Mutating an antibody Fv against TusA

The starting design is an antibody Fv that sits against a helix and neighbouring loops of the sulfur carrier protein TusA from Histophilus somni.

Target sequence: MTDIIVTQTLNTIGLRCPEPIMLLRKKIRHMQEGETLLILADDPATTRDIPSFCQFMDHNLLKSDLENTPFKYWIKKGK

Starting design: VH: QVQLVQSGAEVKKPGASVKVSCKASGYTFTDYAINWMRQAPGQGLEWMGWILTFDGKSTYADKFQGRVTFTLDTSISTAYMELSRLRSDDTAVYYCARLGDSETGEFYWGQGTLVTVSS VL: DVVMTQSPLSLPVTLGQPASISCRSSQSLLLSNGGSSLHWYLQKPGQSPQLLIYLASKRASGVPDRFSGSGSGTDFTLKISRVEAEDVGVYYCMQQYTSPTTFGQGTKLEIK

Predicted structure:
Amino acid sequence: MTDIIVTQTLNTIGLRCPEPIMLLRKKIRHMQEGETLLILADDPATTRDIPSFCQFMDHNLLKSDLENTPFKYWIKKGK
Amino acid sequence: QVQLVQSGAEVKKPGASVKVSCKASGYTFTDYAINWMRQAPGQGLEWMGWILTFDGKSTYADKFQGRVTFTLDTSISTAYMELSRLRSDDTAVYYCARLGDSETGEFYWGQGTLVTVSS
Amino acid sequence: DVVMTQSPLSLPVTLGQPASISCRSSQSLLLSNGGSSLHWYLQKPGQSPQLLIYLASKRASGVPDRFSGSGSGTDFTLKISRVEAEDVGVYYCMQQYTSPTTFGQGTKLEIK
């Protein structure tokens, strides 16, 4: 069993840089520390931008599924 | 409600610069990028680029690279577009726009700012 | 860049008659969820553009049901079942599938 418990979901399919990152930032800012977000995306730029966002903002990127679109990112909100 | 209010019309000579302001209200300014577009008289819309409102990073369309600069004053929820070395073919209505919250692709547009470049 | 080609560029119509505008993209706009990243805007004289149709076929809030969109991938159509005087303006298709965002040339709808 490898499924992560998700408390929030954000769909950014059809959006392109910079919009997925802007919506991700907005969504996480309103979450509680320790909540887990599943974000869906099909912009190839997110494969670079989401990991960079998590590192810069000190959020934990728990898992990525980049095999096919839509890409899936599981992010645990940090402090 | 979301509003983007732009500065008034400008008349400029070739070689000058223009700075258009775009004041946002009705939402958290730093949550959304600001896009800039223009429309020459009788022509279609042309995307100029965007600026991230939380950190000021910008991307400019290739055509405008080197002549356009986007800036912010977040304390008054305002974005600025400055276009330098103006030419007569820069005569256009300039728009700021913000993308909506969802996959709709909807922009919230400013009212437009006419910039006229004439000798 | 993705080139968006509209046809016709000028569309004189009689009040109450149907109108149809086509838009073709230079590459597929098909999204992973089966929708297409193609939107239709109307710019009425002296106004900012306003959204009519998003994701090729979905009507924006407040848009009358005489407006409809169809198509997928590369070929798209906007239809007005009965043209009214308030429909005068320039219609644009716009893609947001890839950067930069690009627009069709516009179709000017006029009452003849």

Binder residues are marked HC (heavy chain) or LC (light chain) and numbered sequentially along each chain; unmarked residues belong to the target. All structures and binding effects here come from computation, not measurement.

HC Asp31 forms salt bridges with Arg25 and Arg29 on the target helix, while Lys26 takes a salt bridge from HC Asp101 and a hydrogen bond from HC Tyr32. HC Trp50, HC Leu52 and HC Phe54 cover a nonpolar patch made of Cys17, Pro18 and Met22. The light chain mainly meets the loop from Ile13 to Arg16.

1. Q: Tell me if LC Pro100Ile compromises binding. A: No, predicted binding is about the same. Neither side chain keeps contact with the target. Elsewhere, the HC Asp101 salt bridge goes and packing appears at Cys17, Leu23 and Asp42. The mutation is not kept.

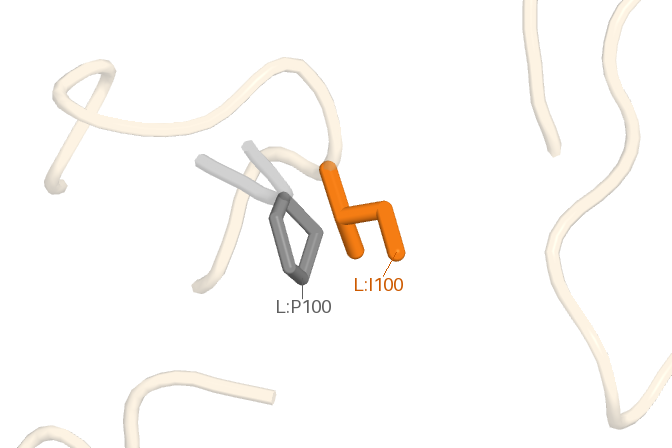
LC Pro100Ile, with the old side chain gray and the new one orange; target residues, blue in close-ups, are too distant to be drawn here. Here and below, any dashes link polar atoms that lie close in one sampled model; the description keeps to bonds found in a majority of the models.

2. Q: Can you tell me whether HC Ser102Val damages the interface? A: Yes, predicted binding suffers. Serine only grazes Leu15, whereas valine packs against it, and other packing appears nearby. However, HC Leu99 leaves Glu19, LC Ser32 leaves Thr69 and the HC Asp101 salt bridge breaks. These shifts may together outweigh the gains, and serine stays.

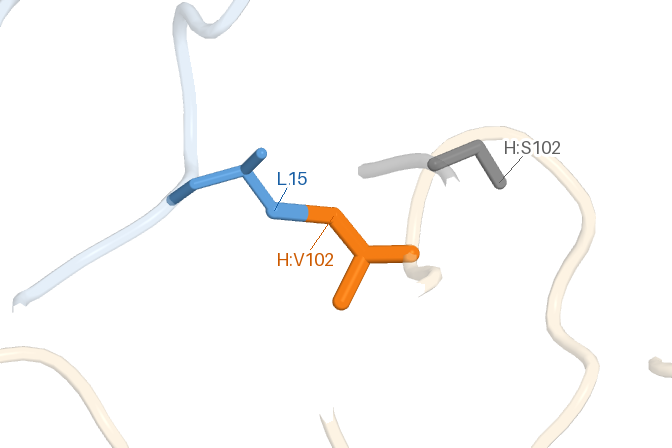
HC Ser102Val beside target Leu15, with the old binder laid onto the new pose.

3. Q: State whether HC Asp101Ala + LC Ser37Leu is favourable or unfavourable for binding. A: Neither; the prediction looks neutral. Alanine gives up the salt bridge to Lys26. Leucine rests against Gly14 and Arg16, where serine hardly reaches Gly14, but other light-chain contacts with that loop disappear. Gains and losses may cancel, and the pair is set aside.

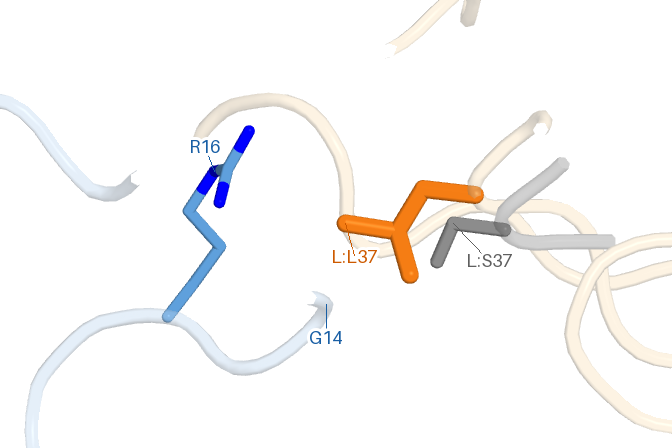
LC Ser37Leu with target Gly14 and Arg16.

4. Q: Does HC Ala33Ile render the binder less effective? A: Yes, it is predicted to be less effective. Alanine lies just within reach of Pro18, Glu19 and Met22, and with isoleucine the binder cannot be placed reliably. The space probably cannot take a larger, branched side chain, so alanine remains.

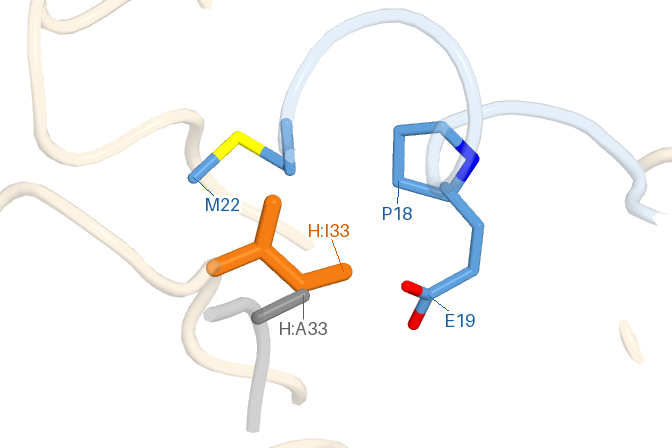
HC Ala33Ile with target Pro18, Glu19 and Met22.

5. Q: Describe the binding consequence of HC Asp31Trp + LC Ser37Tyr. A: A large predicted decline. Tryptophan removes the negative charge that pairs with Arg25 and Arg29, while tyrosine adds bulk near Gly14. No dependable binding arrangement emerges. Either mutation could be responsible, and both are dropped.

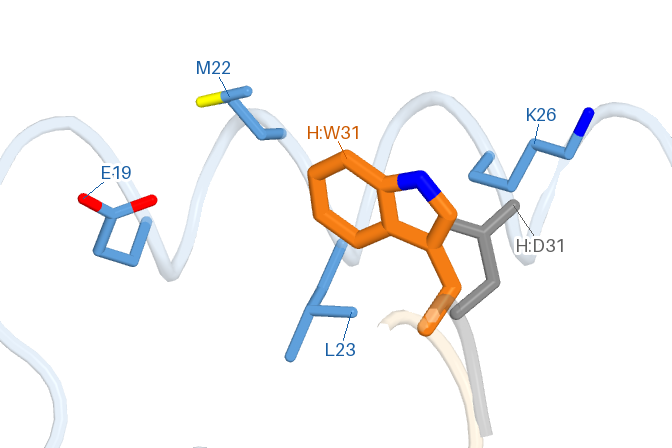
HC Asp31Trp with target Glu19, Met22, Leu23 and Lys26, the old binder laid onto the new pose.

6. Q: Is the interaction likely to be reinforced by HC Asp101Lys? A: No, it is expected to stay much as it is. The salt bridge to Lys26 goes and the new lysine finds no lasting partner; HC Asp31 also loses its bridge to Arg29. Tolerance of a reversed charge suggests that the Lys26 bridge contributes little. The starting design remains the best design so far.

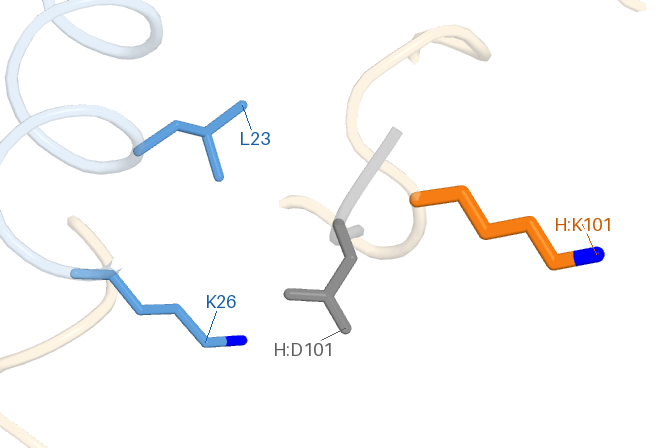
HC Asp101Lys with target Leu23 and Lys26.

7. Q: Tell me if HC Asp31Asn + LC Ser32Val compromises binding. A: Yes, predicted binding is severely compromised. Asparagine keeps aspartate's size but lacks its charge, and valine replaces a serine lying against Thr69. The binder's position becomes uncertain. Losing the arginine salt bridges is a plausible cause, though valine may share the blame. Neither is kept.

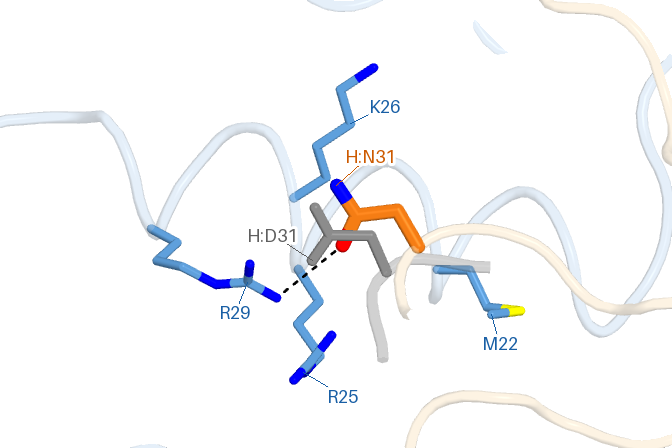
HC Asp31Asn with target Met22, Arg25, Lys26 and Arg29.

8. Q: Can you tell me whether HC Leu52Ile + LC Ser37Leu damages the interface? A: No, predicted binding benefits slightly. Isoleucine preserves the contacts with Pro18 and Met22, and the new leucine settles against Gly14. HC Ala33 now packs against Met22, and HC Phe54 reaches Ile21. A snugger nonpolar fit may explain the gain, though neither mutation can be credited alone. This becomes the best design so far.

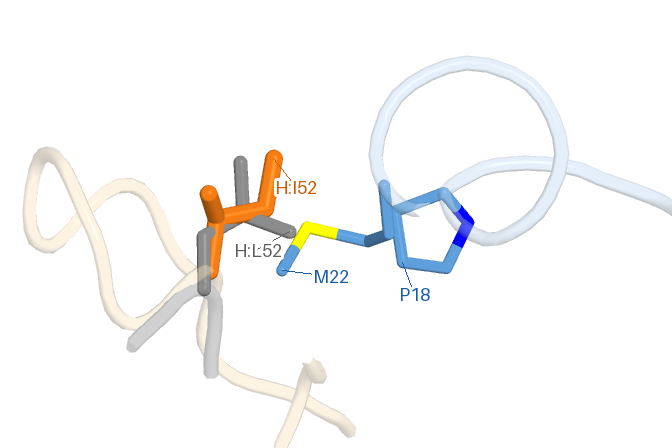
HC Leu52Ile with target Pro18 and Met22.

9. Q: State whether HC Ile52Trp + HC Leu99His is favourable or unfavourable for binding. A: Strongly unfavourable, by prediction. Rings replace the isoleucine on Pro18 and Met22 and the leucine against Glu19, and the complex can no longer be modelled with confidence. Crowding at either site is possible. The pair is discarded.

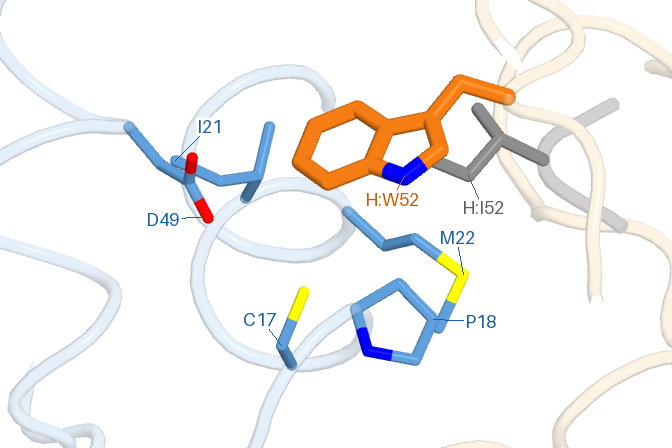
HC Ile52Trp with target Cys17, Pro18, Ile21, Met22 and Asp49.

10. Q: Does HC Phe54Ile + LC Leu31Ile render the binder less effective? A: Yes, far less effective in the prediction. The phenylalanine lies across Ile21, Met22 and Arg25, and the leucine meets Gly14. With both replaced, no reliable placement is found. Isoleucine may be a poor substitute for the flat ring, but this design cannot separate the two mutations. Both are dropped.

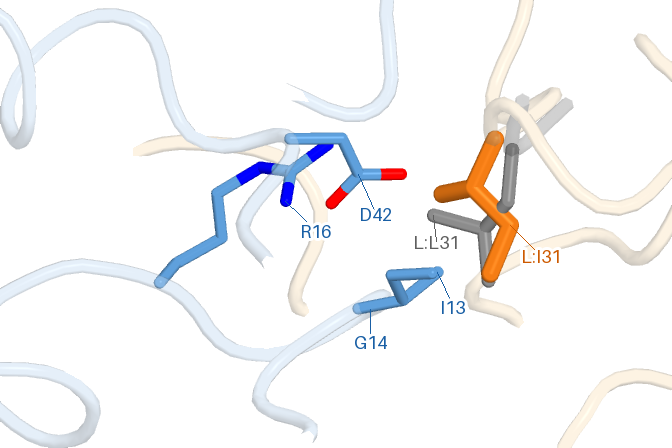
LC Leu31Ile with target Ile13, Gly14, Arg16 and Asp42.

11. Q: Describe the binding consequence of HC Phe107His. A: A predicted improvement. Neither ring holds a contact with the target, so the effect is presumably indirect. HC Thr28 gains a hydrogen bond and packing with Arg29, and HC Thr30 adds a hydrogen bond to Arg25, while some packing at Gly14, Glu19 and Thr69 is lost. The mutation joins the best design so far.

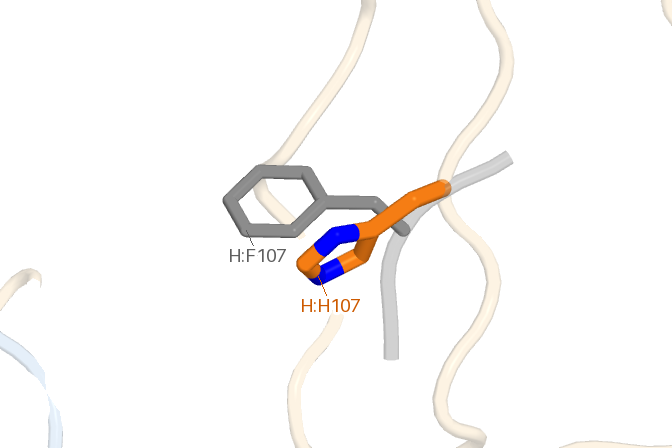
HC Phe107His, with no target residue near enough to be drawn.

12. Q: Is the interaction likely to be reinforced by HC Lys57Ala? A: No, the modelled interaction is probably undermined. Neither residue engages the target steadily. Elsewhere, HC Thr28 lets go of Arg29 and HC Ala33 of Met22, although LC Leu37 regains Gly14. The lysine may support the interface indirectly, and it stays.

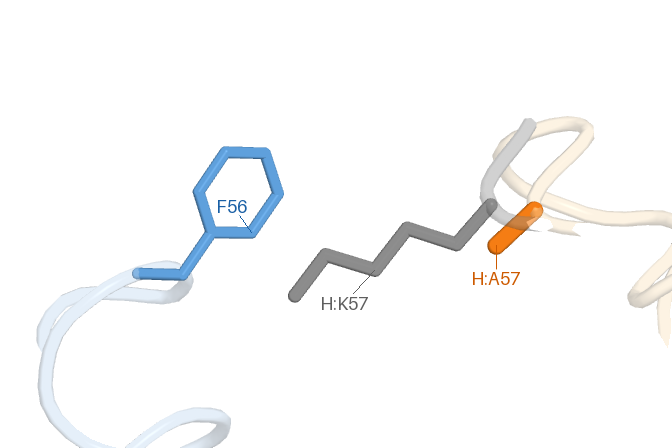
HC Lys57Ala with target Phe56.

13. Q: Tell me if HC Ala33His + HC Phe54Ile compromises binding. A: Yes, computed binding is greatly compromised. Both original residues touch Met22, and the phenylalanine also meets Ile21, Arg25 and Phe53. The variant has no trustworthy position on the target, perhaps because it adds bulk at a tight site while removing a broad contact. It is not kept.

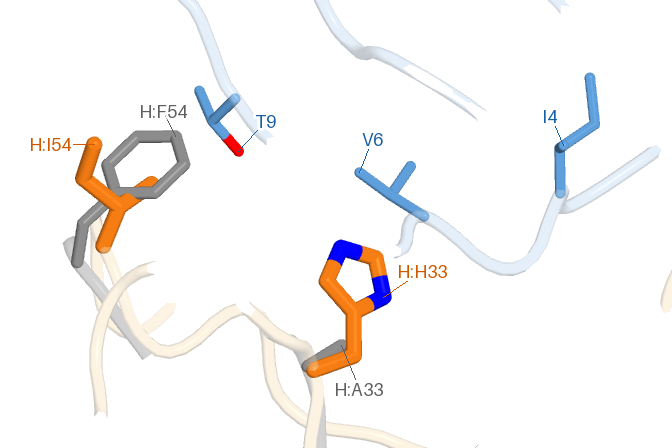
HC Ala33His + HC Phe54Ile with target Ile4, Val6 and Thr9, the old binder laid onto the new pose.

14. Q: Can you tell me whether HC Lys57Phe damages the interface? A: Yes, predicted binding suffers badly. The lysine has no lasting target partner, yet with phenylalanine the binding arrangement becomes uncertain. Direct contacts do not explain this. Taken with the alanine result, it hints that lysine's charge or polarity matters here, and lysine is retained.

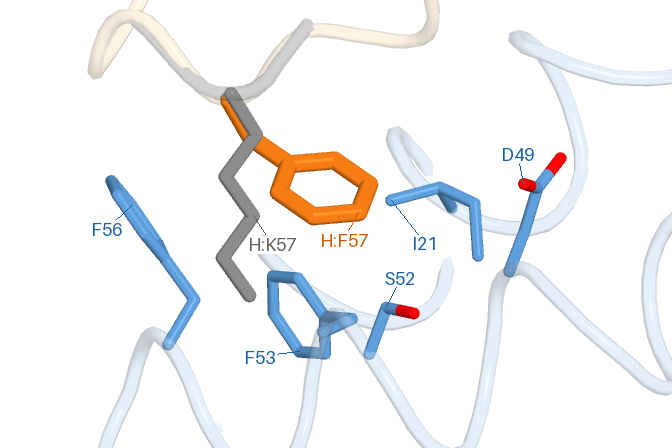
HC Lys57Phe with target Ile21, Asp49, Ser52, Phe53 and Phe56, the old binder laid onto the new pose.

15. Q: State whether HC Phe54Leu is favourable or unfavourable for binding. A: It is predicted to be highly unfavourable. Without the ring spanning Ile21, Met22, Arg25 and Phe53, no convincing complex is found. This mutation isolates the position, and since leucine is also hydrophobic, the ring's size and flatness are probably what count. Phenylalanine stays.

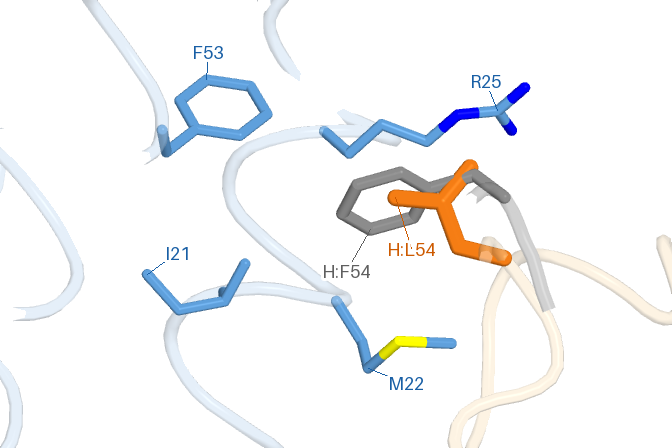
HC Phe54Leu with target Ile21, Met22, Arg25 and Phe53.

16. Q: Does HC Asp101Ala render the binder less effective? A: No, it is predicted to be more effective. In the best design so far, this aspartate no longer holds Lys26. Alanine just brushes Leu15 and Glu19, and LC Asn33 loses Ile13, so contacts explain little. Removing an unpaired negative charge near Glu19 may help; the neutral replacements in designs 3 and 6 still had a salt bridge to lose. The mutation is kept.

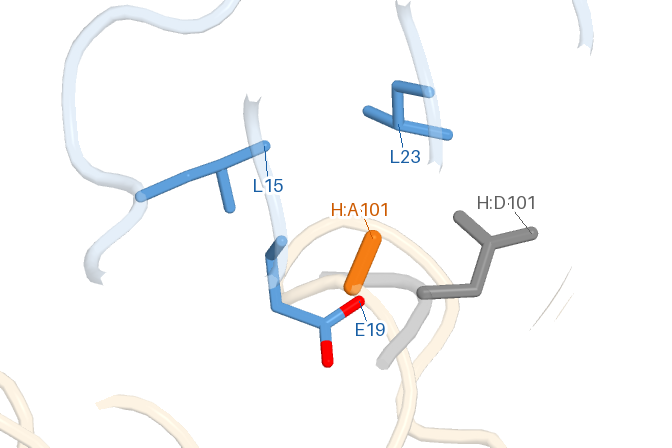
HC Asp101Ala with target Leu15, Glu19 and Leu23.

The best design overall is design 16, carrying HC Leu52Ile + HC Asp101Ala + HC Phe107His + LC Ser37Leu. It is predicted to bind far better than the starting design, with a confidently modelled interface.

Final design: VH: QVQLVQSGAEVKKPGASVKVSCKASGYTFTDYAINWMRQAPGQGLEWMGWIITFDGKSTYADKFQGRVTFTLDTSISTAYMELSRLRSDDTAVYYCARLGASETGEHYWGQGTLVTVSS VL: DVVMTQSPLSLPVTLGQPASISCRSSQSLLLSNGGSLLHWYLQKPGQSPQLLIYLASKRASGVPDRFSGSGSGTDFTLKISRVEAEDVGVYYCMQQYTSPTTFGQGTKLEIK

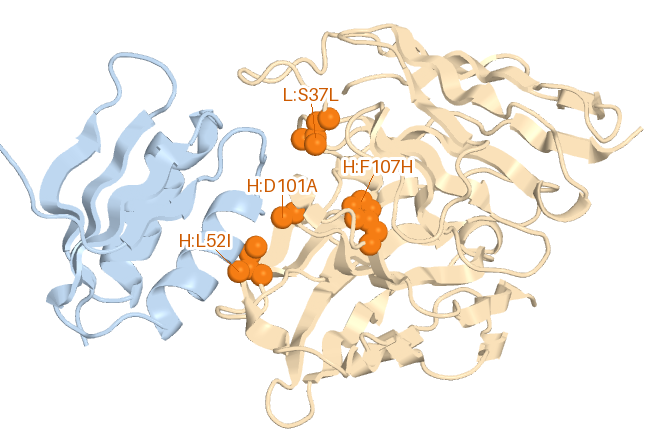
The whole final complex, with the target pale blue, the binder pale orange and the side chains that differ from the start as orange spheres.

For this target, the predictions favour a closely fitted nonpolar surface over Cys17, Pro18, Ile21 and Met22. That means an aromatic ring at HC Phe54, a medium aliphatic side chain at HC Ile52 and a small one at HC Ala33, alongside HC Trp50, which is never varied. The basic residues Arg25, Lys26 and Arg29 call for acidic and hydroxyl partners, supplied by HC Asp31, HC Thr28, HC Thr30 and HC Tyr32. On the target's loops, LC Leu31 covers Gly14, LC Leu37 and LC Tyr97 lie against Arg16, and LC Ser32 hydrogen-bonds to Asp42. Outside the main contacts, HC His107 and HC Ala101 are favoured in this background.

The predictions argue against enlarging HC Ala33, making HC Phe54 aliphatic, putting valine at HC Ser102 or replacing HC Lys57 with a nonpolar residue. Removing the charge of HC Asp31 or putting a bulky ring at HC Ile52 also looks risky, although that evidence comes only from paired mutations.